The target is ribosome-binding factor A from Candidatus Peregrinibacteria.

Target sequence: MASSKRPAMIGSVVREVVAPLLRECPRECDMVSLTEVEVSSDLSYATCFISALKVPDQAIVFLKSRLKDIHAHLAKALQIHRIPKVRFRIDPRTERGSRIEQLLQDS

Starting minibinder sequence: SEEESMLFILALAYIFQRVFPDEDDEEFDVFVELLAAARKAGNREEVIKAVERIVEKRGLSKKKLRKFRRVVRLLRKVLRELEQ

Folding the sequences together gives this model.
Amino acid sequence: MASSKRPAMIGSVVREVVAPLLRECPRECDMVSLTEVEVSSDLSYATCFISALKVPDQAIVFLKSRLKDIHAHLAKALQIHRIPKVRFRIDPRTERGSRIEQLLQDS
Amino acid sequence: SEEESMLFILALAYIFQRVFPDEDDEEFDVFVELLAAARKAGNREEVIKAVERIVEKRGLSKKKLRKFRRVVRLLRKVLRELEQ
Repeated sequence: MASSKRPAMIGSVVREVVAPLLRECPRECDMVSLTEVEVSSDLSYATCFISALKVPDQAIVFLKSRLKDIHAHLAKALQIHRIPKVRFRIDPRTERGSRIEQLLQDS
Repeated sequence: SEEESMLFILALAYIFQRVFPDEDDEEFDVFVELLAAARKAGNREEVIKAVERIVEKRGLSKKKLRKFRRVVRLLRKVLRELEQ
């Protein structure tokens, strides 16, 4: 049913809307990047993975506080009937994250 | 230290994402509180105690409490294994 291309195209727009907001993070949030956007196959969710060297916790809090603005910008940019719900997660694909993921699998 | 705090934060975040793949607002708010505790903790015992205290005293539903207790158990496991 869902085309594999449409979630990726929506993800590109989400990245374009979210990435500039990272520069608006408080100064203690500098060095934050948006590493990947995954859109679910049913288009219900857009998951934004955040990489931050110093304060990923503060970056997530800031981005959560901007969700209303993010969704408003997405509504304008995508011009589709239903936009995906944006959520934020810390990107696990660092060396440290891969080790944690392996430990969780062994449980 | 800052390096240890980052370890606690990353472990919590990764565990939370696994246990709560579609979190609601309350679950996310608890997670944020756990992250704040992890940033303040000076060592592994402190972060575990702080996280447990928050989870047990937050007044969560039985279902949510069970899931956050799993987060605490996994945090214990992960931090013990990363000691090396």

Every structure and binding outcome here is computed; none was measured.

## Candidate 1

D22P + K77R sharply decreases predicted affinity. In the parent sequence, D22 hydrogen-bonds to target Y45 and forms a salt bridge with target R87, while K77 touches target S107. Proline cannot supply those polar bonds, a plausible cause, but the candidate has no reliable bound structure and neither change is tested alone.

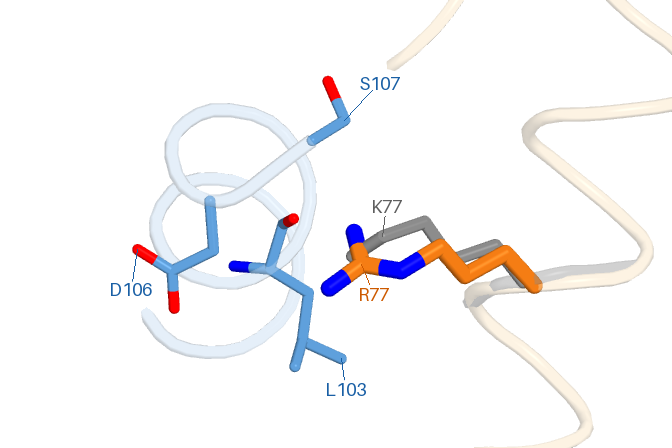
K77R, overlaid on the parent's pose near target L103, D106 and S107, with the old side chain gray, the new one orange and the target's residues blue. Only one of the repeated predictions is pictured each time, with dashes for its possible hydrogen bonds; only those that persist from model to model count as bonds in the text.

## Candidate 2

R39H leaves predicted affinity essentially unchanged. Arginine forms a salt bridge with target D57 and hydrogen-bonds to the backbone of target K54. Histidine instead hydrogen-bonds to that aspartate and still touches target V55, apparently an even trade. The parent sequence stays.

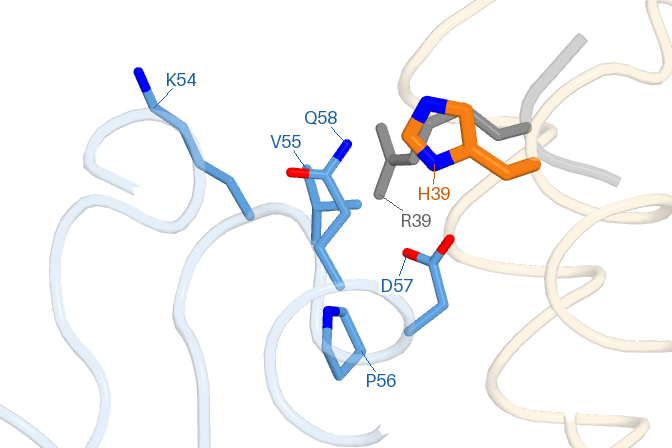
R39H beside target K54 through Q58.

## Candidate 3

With M6Q + L82M, predicted affinity increases, and both changes are kept. Position 6 stays against target K54 and shifts from target P56 to V55; polar glutamine may suit this spot beside a lysine. M82 meets target R99, I100 and L103, just as leucine does. Either change could be responsible.

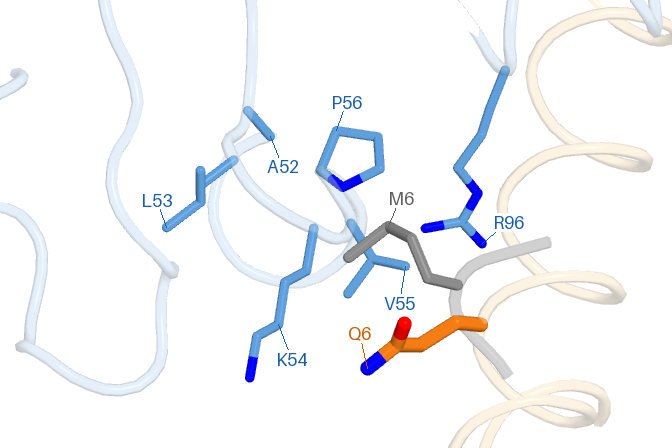
M6Q near target K54, V55 and P56.

## Candidate 4

A11N + L35M decreases predicted affinity and is dropped. In the parent sequence, A11 grazes target I100 and L35 rests against target D57. Asparagine may be too large or polar beside isoleucine, or methionine may fit poorly, but no dependable complex emerges to distinguish these ideas.

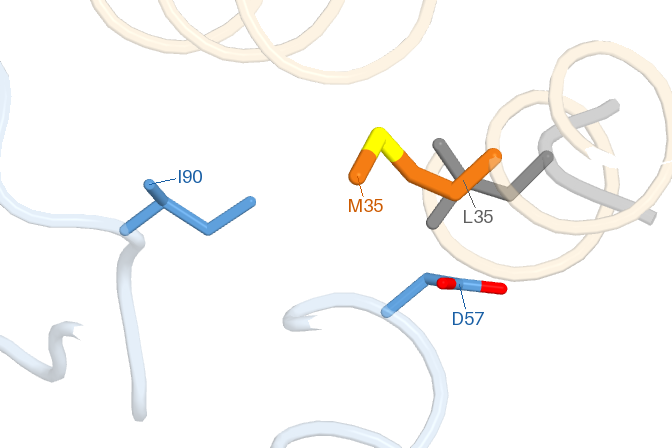
L35M with target D57 and I90.

## Candidate 5

I9M lowers predicted affinity, so the parent sequence stands. I9 lies against target V55 and D57, whereas the candidate cannot be placed reliably. The longer methionine may be hard to accommodate there.

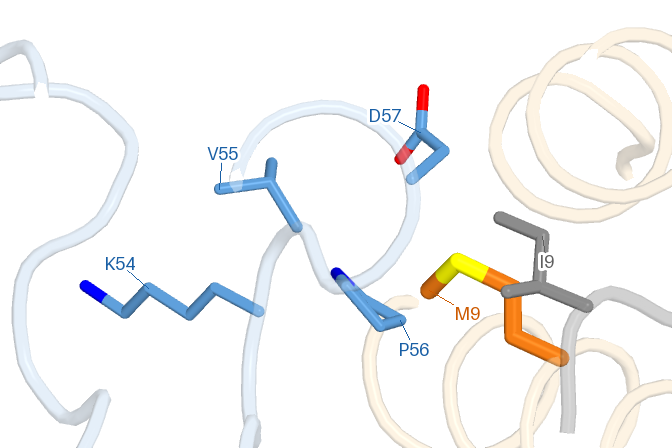
I9M beside target K54 through D57.

## Candidate 6

After K77M, predicted affinity is about the same, and lysine is retained. K77 hydrogen-bonds to the backbone of target L103 and touches target S107. Methionine simply leans on that leucine, suggesting that the hydrogen bond is replaceable.

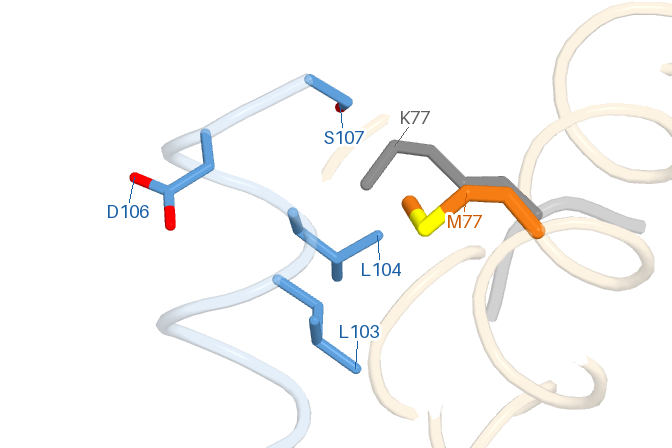
K77M near target L103, L104 and S107.

## Candidate 7

Y14L increases predicted affinity and enters the parent sequence. Leucine keeps tyrosine's contacts with target I90, P92, G97 and I100, while giving up target E101 and the hydrogen bonds to target T94 and the D91 backbone. Binder L10 also gains contact with target I100. This largely nonpolar patch seems to reward a compact hydrophobic fit more than tyrosine's polar bonds.

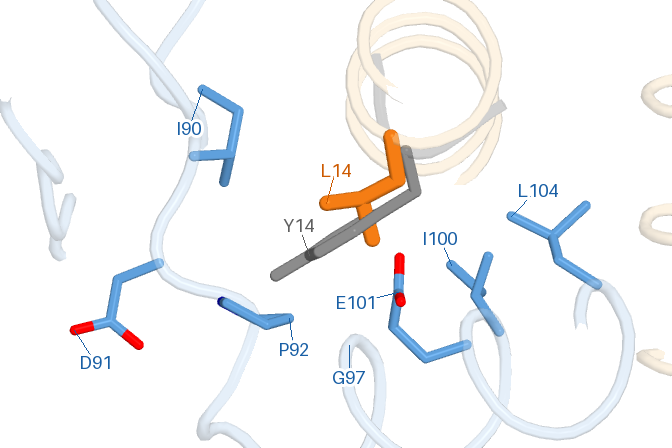
Y14L among target I90, P92, G97 and I100.

## Candidate 8

I9G + Q17Y + D22W + V78H brings a large decrease in predicted affinity, with no trustworthy binding mode, and is discarded. In the parent sequence, Q17 hydrogen-bonds to the backbone of target I90, and D22 to target Y45; bulky aromatics could disrupt both bonds. Histidine adds polarity where V78 meets target I100, L103 and L104, and glycine removes the side chain facing target V55 and D57. These possible costs cannot be separated.

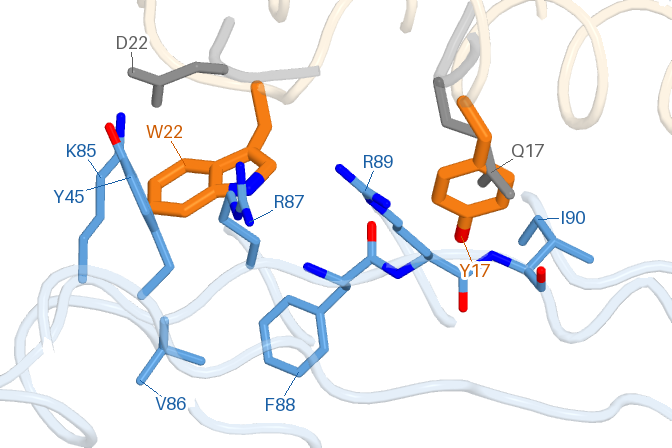
Q17Y + D22W, overlaid on the parent's pose near target Y45, R87, R89 and I90.

## Candidate 9

L35S raises predicted affinity and is carried forward. Both side chains touch target D57, but a small hydroxyl-bearing residue is probably a better neighbor for a carboxylate than leucine is. Nearby gains may also help: E23 forms a salt bridge with target K64, F28 reaches target V61, and F31 meets target D57, although some other contacts lapse.

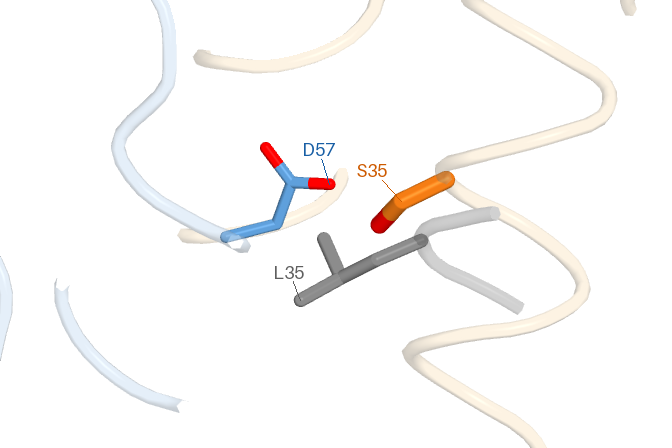
L35S next to target D57.

## Candidate 10

Under Q6R + L7Y + F31E + M82L, predicted affinity decreases steeply, and the set is rejected. Without a credible complex, the parent's contacts offer the only clues. Q6 adjoins target K54 and F31 adjoins target D57, so both replacements could bring like charges together. Tyrosine adds bulk where L7 meets target R96, while M82L merely restores the starting residue.

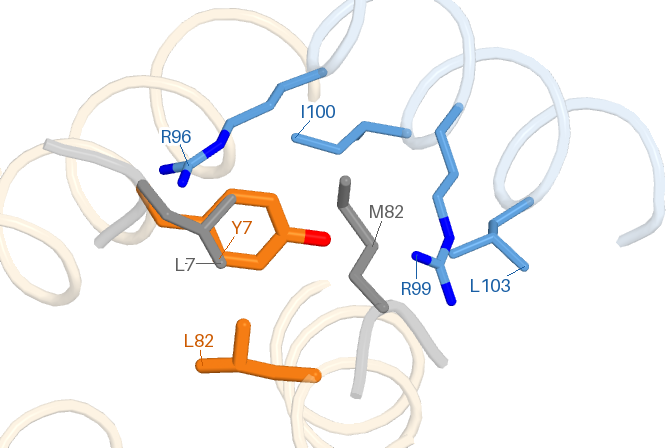
M82L + L7Y with target R96, R99, I100 and L103.

## Candidate 11

A13G + R18H increases predicted affinity, giving a new parent sequence. Position 13 still only brushes target I90, and position 18 still touches target L104. Elsewhere, K77 loses target S107 and V78 loses target L104. The contacts do not explain the gain.

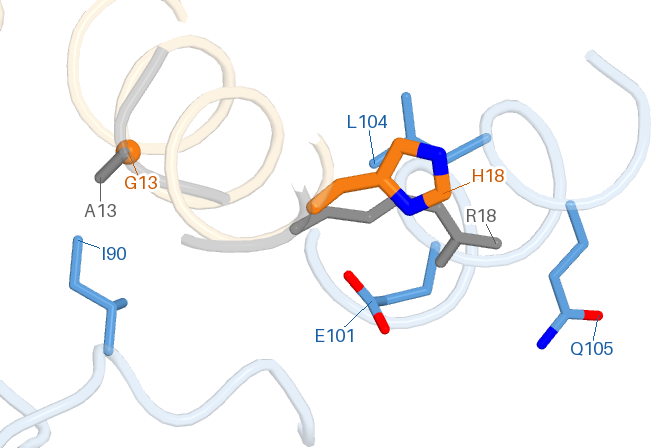
R18H + A13G with target I90, E101, L104 and Q105.

## Candidate 12

Together, E4L + I9A + I15T + R39H increase predicted affinity, and all are adopted. Position 4 has no lasting target contact before or after. A9 gives up isoleucine's contact with target P56 and only skims target D57, while T15 stays against target L104. H39 exchanges the salt bridge with target D57 for a hydrogen bond and adds target Q58.

R39H alone is neutral in candidate 2, so the gain may come from its companions or from its altered surroundings.

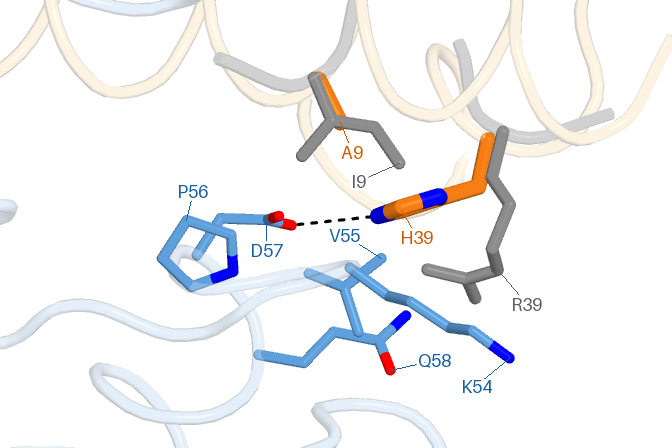
R39H + I9A beside target K54 through Q58.

## Candidate 13

A11E + Q17S greatly decreases predicted affinity and is set aside, with no dependable bound structure. In the parent sequence, A11 sits against target I100, an awkward place for a charge. Q17 lies along target R89 and I90 and hydrogen-bonds to the latter's backbone, which serine may be too short to reach. Either change could be costly.

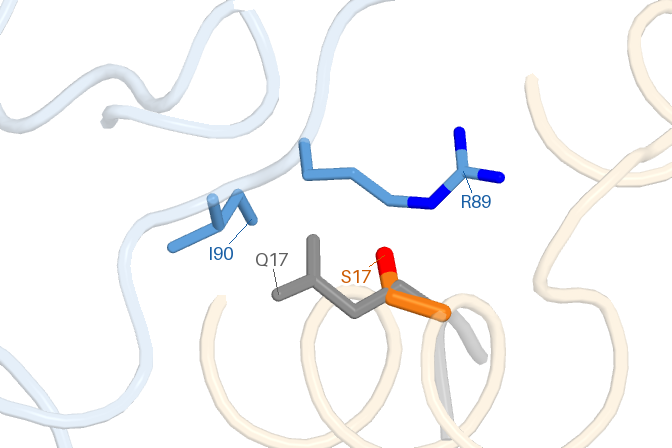
Q17S beside target R89 and I90.

## Candidate 14

With L10T + L14P, predicted affinity decreases drastically, so both leucines stay. They share target I90 and I100 in the parent sequence, and the candidate finds no convincing placement. Threonine offers less nonpolar surface and proline interrupts helical hydrogen bonding, so the pair may damage both the contact patch and the helix presenting it.

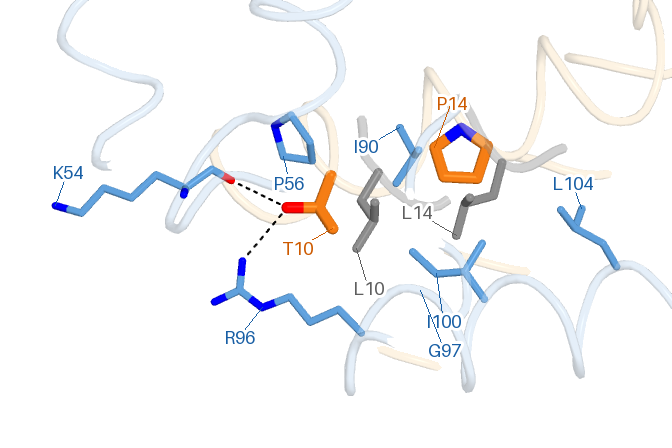
L14P + L10T near target I90, R96, G97 and I100.

## Candidate 15

E23M decreases predicted affinity and is not kept. Methionine still touches target K64 but cannot form glutamate's salt bridge with it. Charge pairing therefore seems useful in this binder loop, though other contacts shift too, including the loss of F28 against target I60.

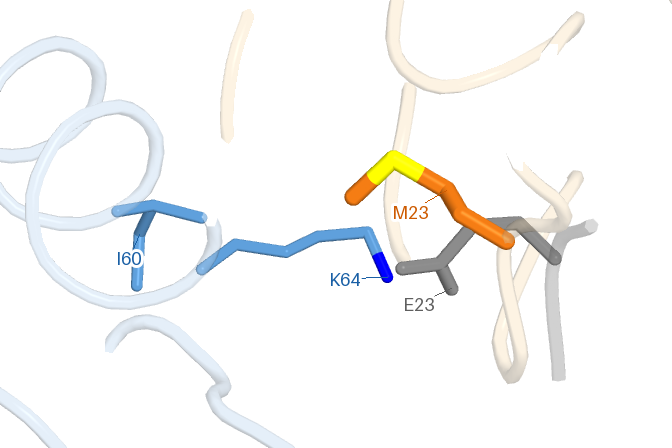
E23M with target I60 and K64.

## Candidate 16

G13D + E81Y causes a large decrease in predicted affinity, leaving the parent sequence in place. G13 lies at the edge of target I90, and E81 rests on target L103. Aspartate may force a charge against a nonpolar surface, or tyrosine may crowd the leucine; the modelled complex is too uncertain to tell.

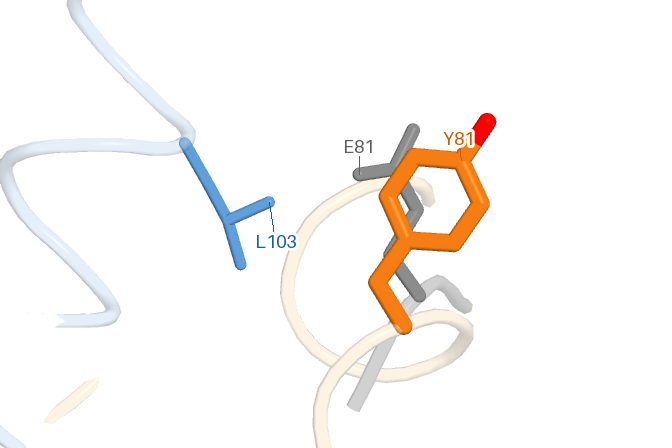
E81Y next to target L103.

## The resulting design

Candidate 12 is the best overall, with predicted affinity far above the start and a confidently modelled interface.

Final sequence: SEELSQLFALALGLTFQHVFPDEDDEEFDVFVELSAAAHKAGNREEVIKAVERIVEKRGLSKKKLRKFRRVVRLLRKVLREMEQ

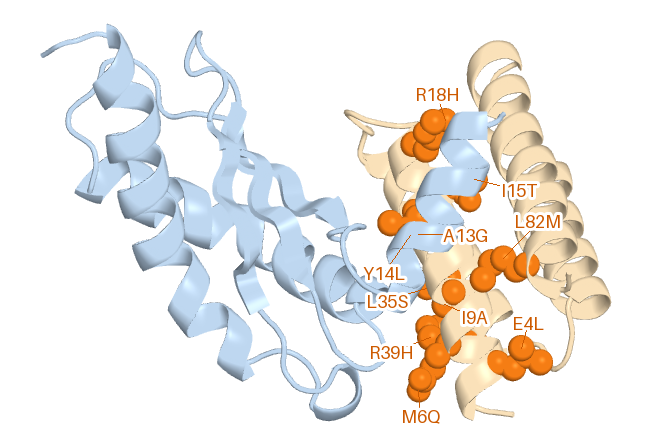
The final complex, with the target pale blue, the binder pale orange and side chains that differ from the start as orange spheres.

## What this target wants

The predictions favor compact hydrophobic side chains against target I90, P92, I100, L103 and L104. Binder L10, A11 and L14 supply them from the first helix, and L74, V78 and M82 from the fourth. The clearest evidence is the preference for leucine over tyrosine at position 14.

Around that patch, they favor matched polar partners. In the final model, S35 and H39 hydrogen-bond to target D57, Q17 bonds to the target strand at R89 and I90, D22 engages target Y45 and K85, and E23 pairs with target K64. Single changes support serine at 35 and glutamate at 23. Alongside these, F28 and V32 cover target V61.

The predictions disfavor methionine at binder positions 9 and 23. Less certainly, because these changes come in groups, they argue against proline at 14 or 22, acids at 11 or 13, replacing Q17 or D22, and placing like charges beside target K54 or D57.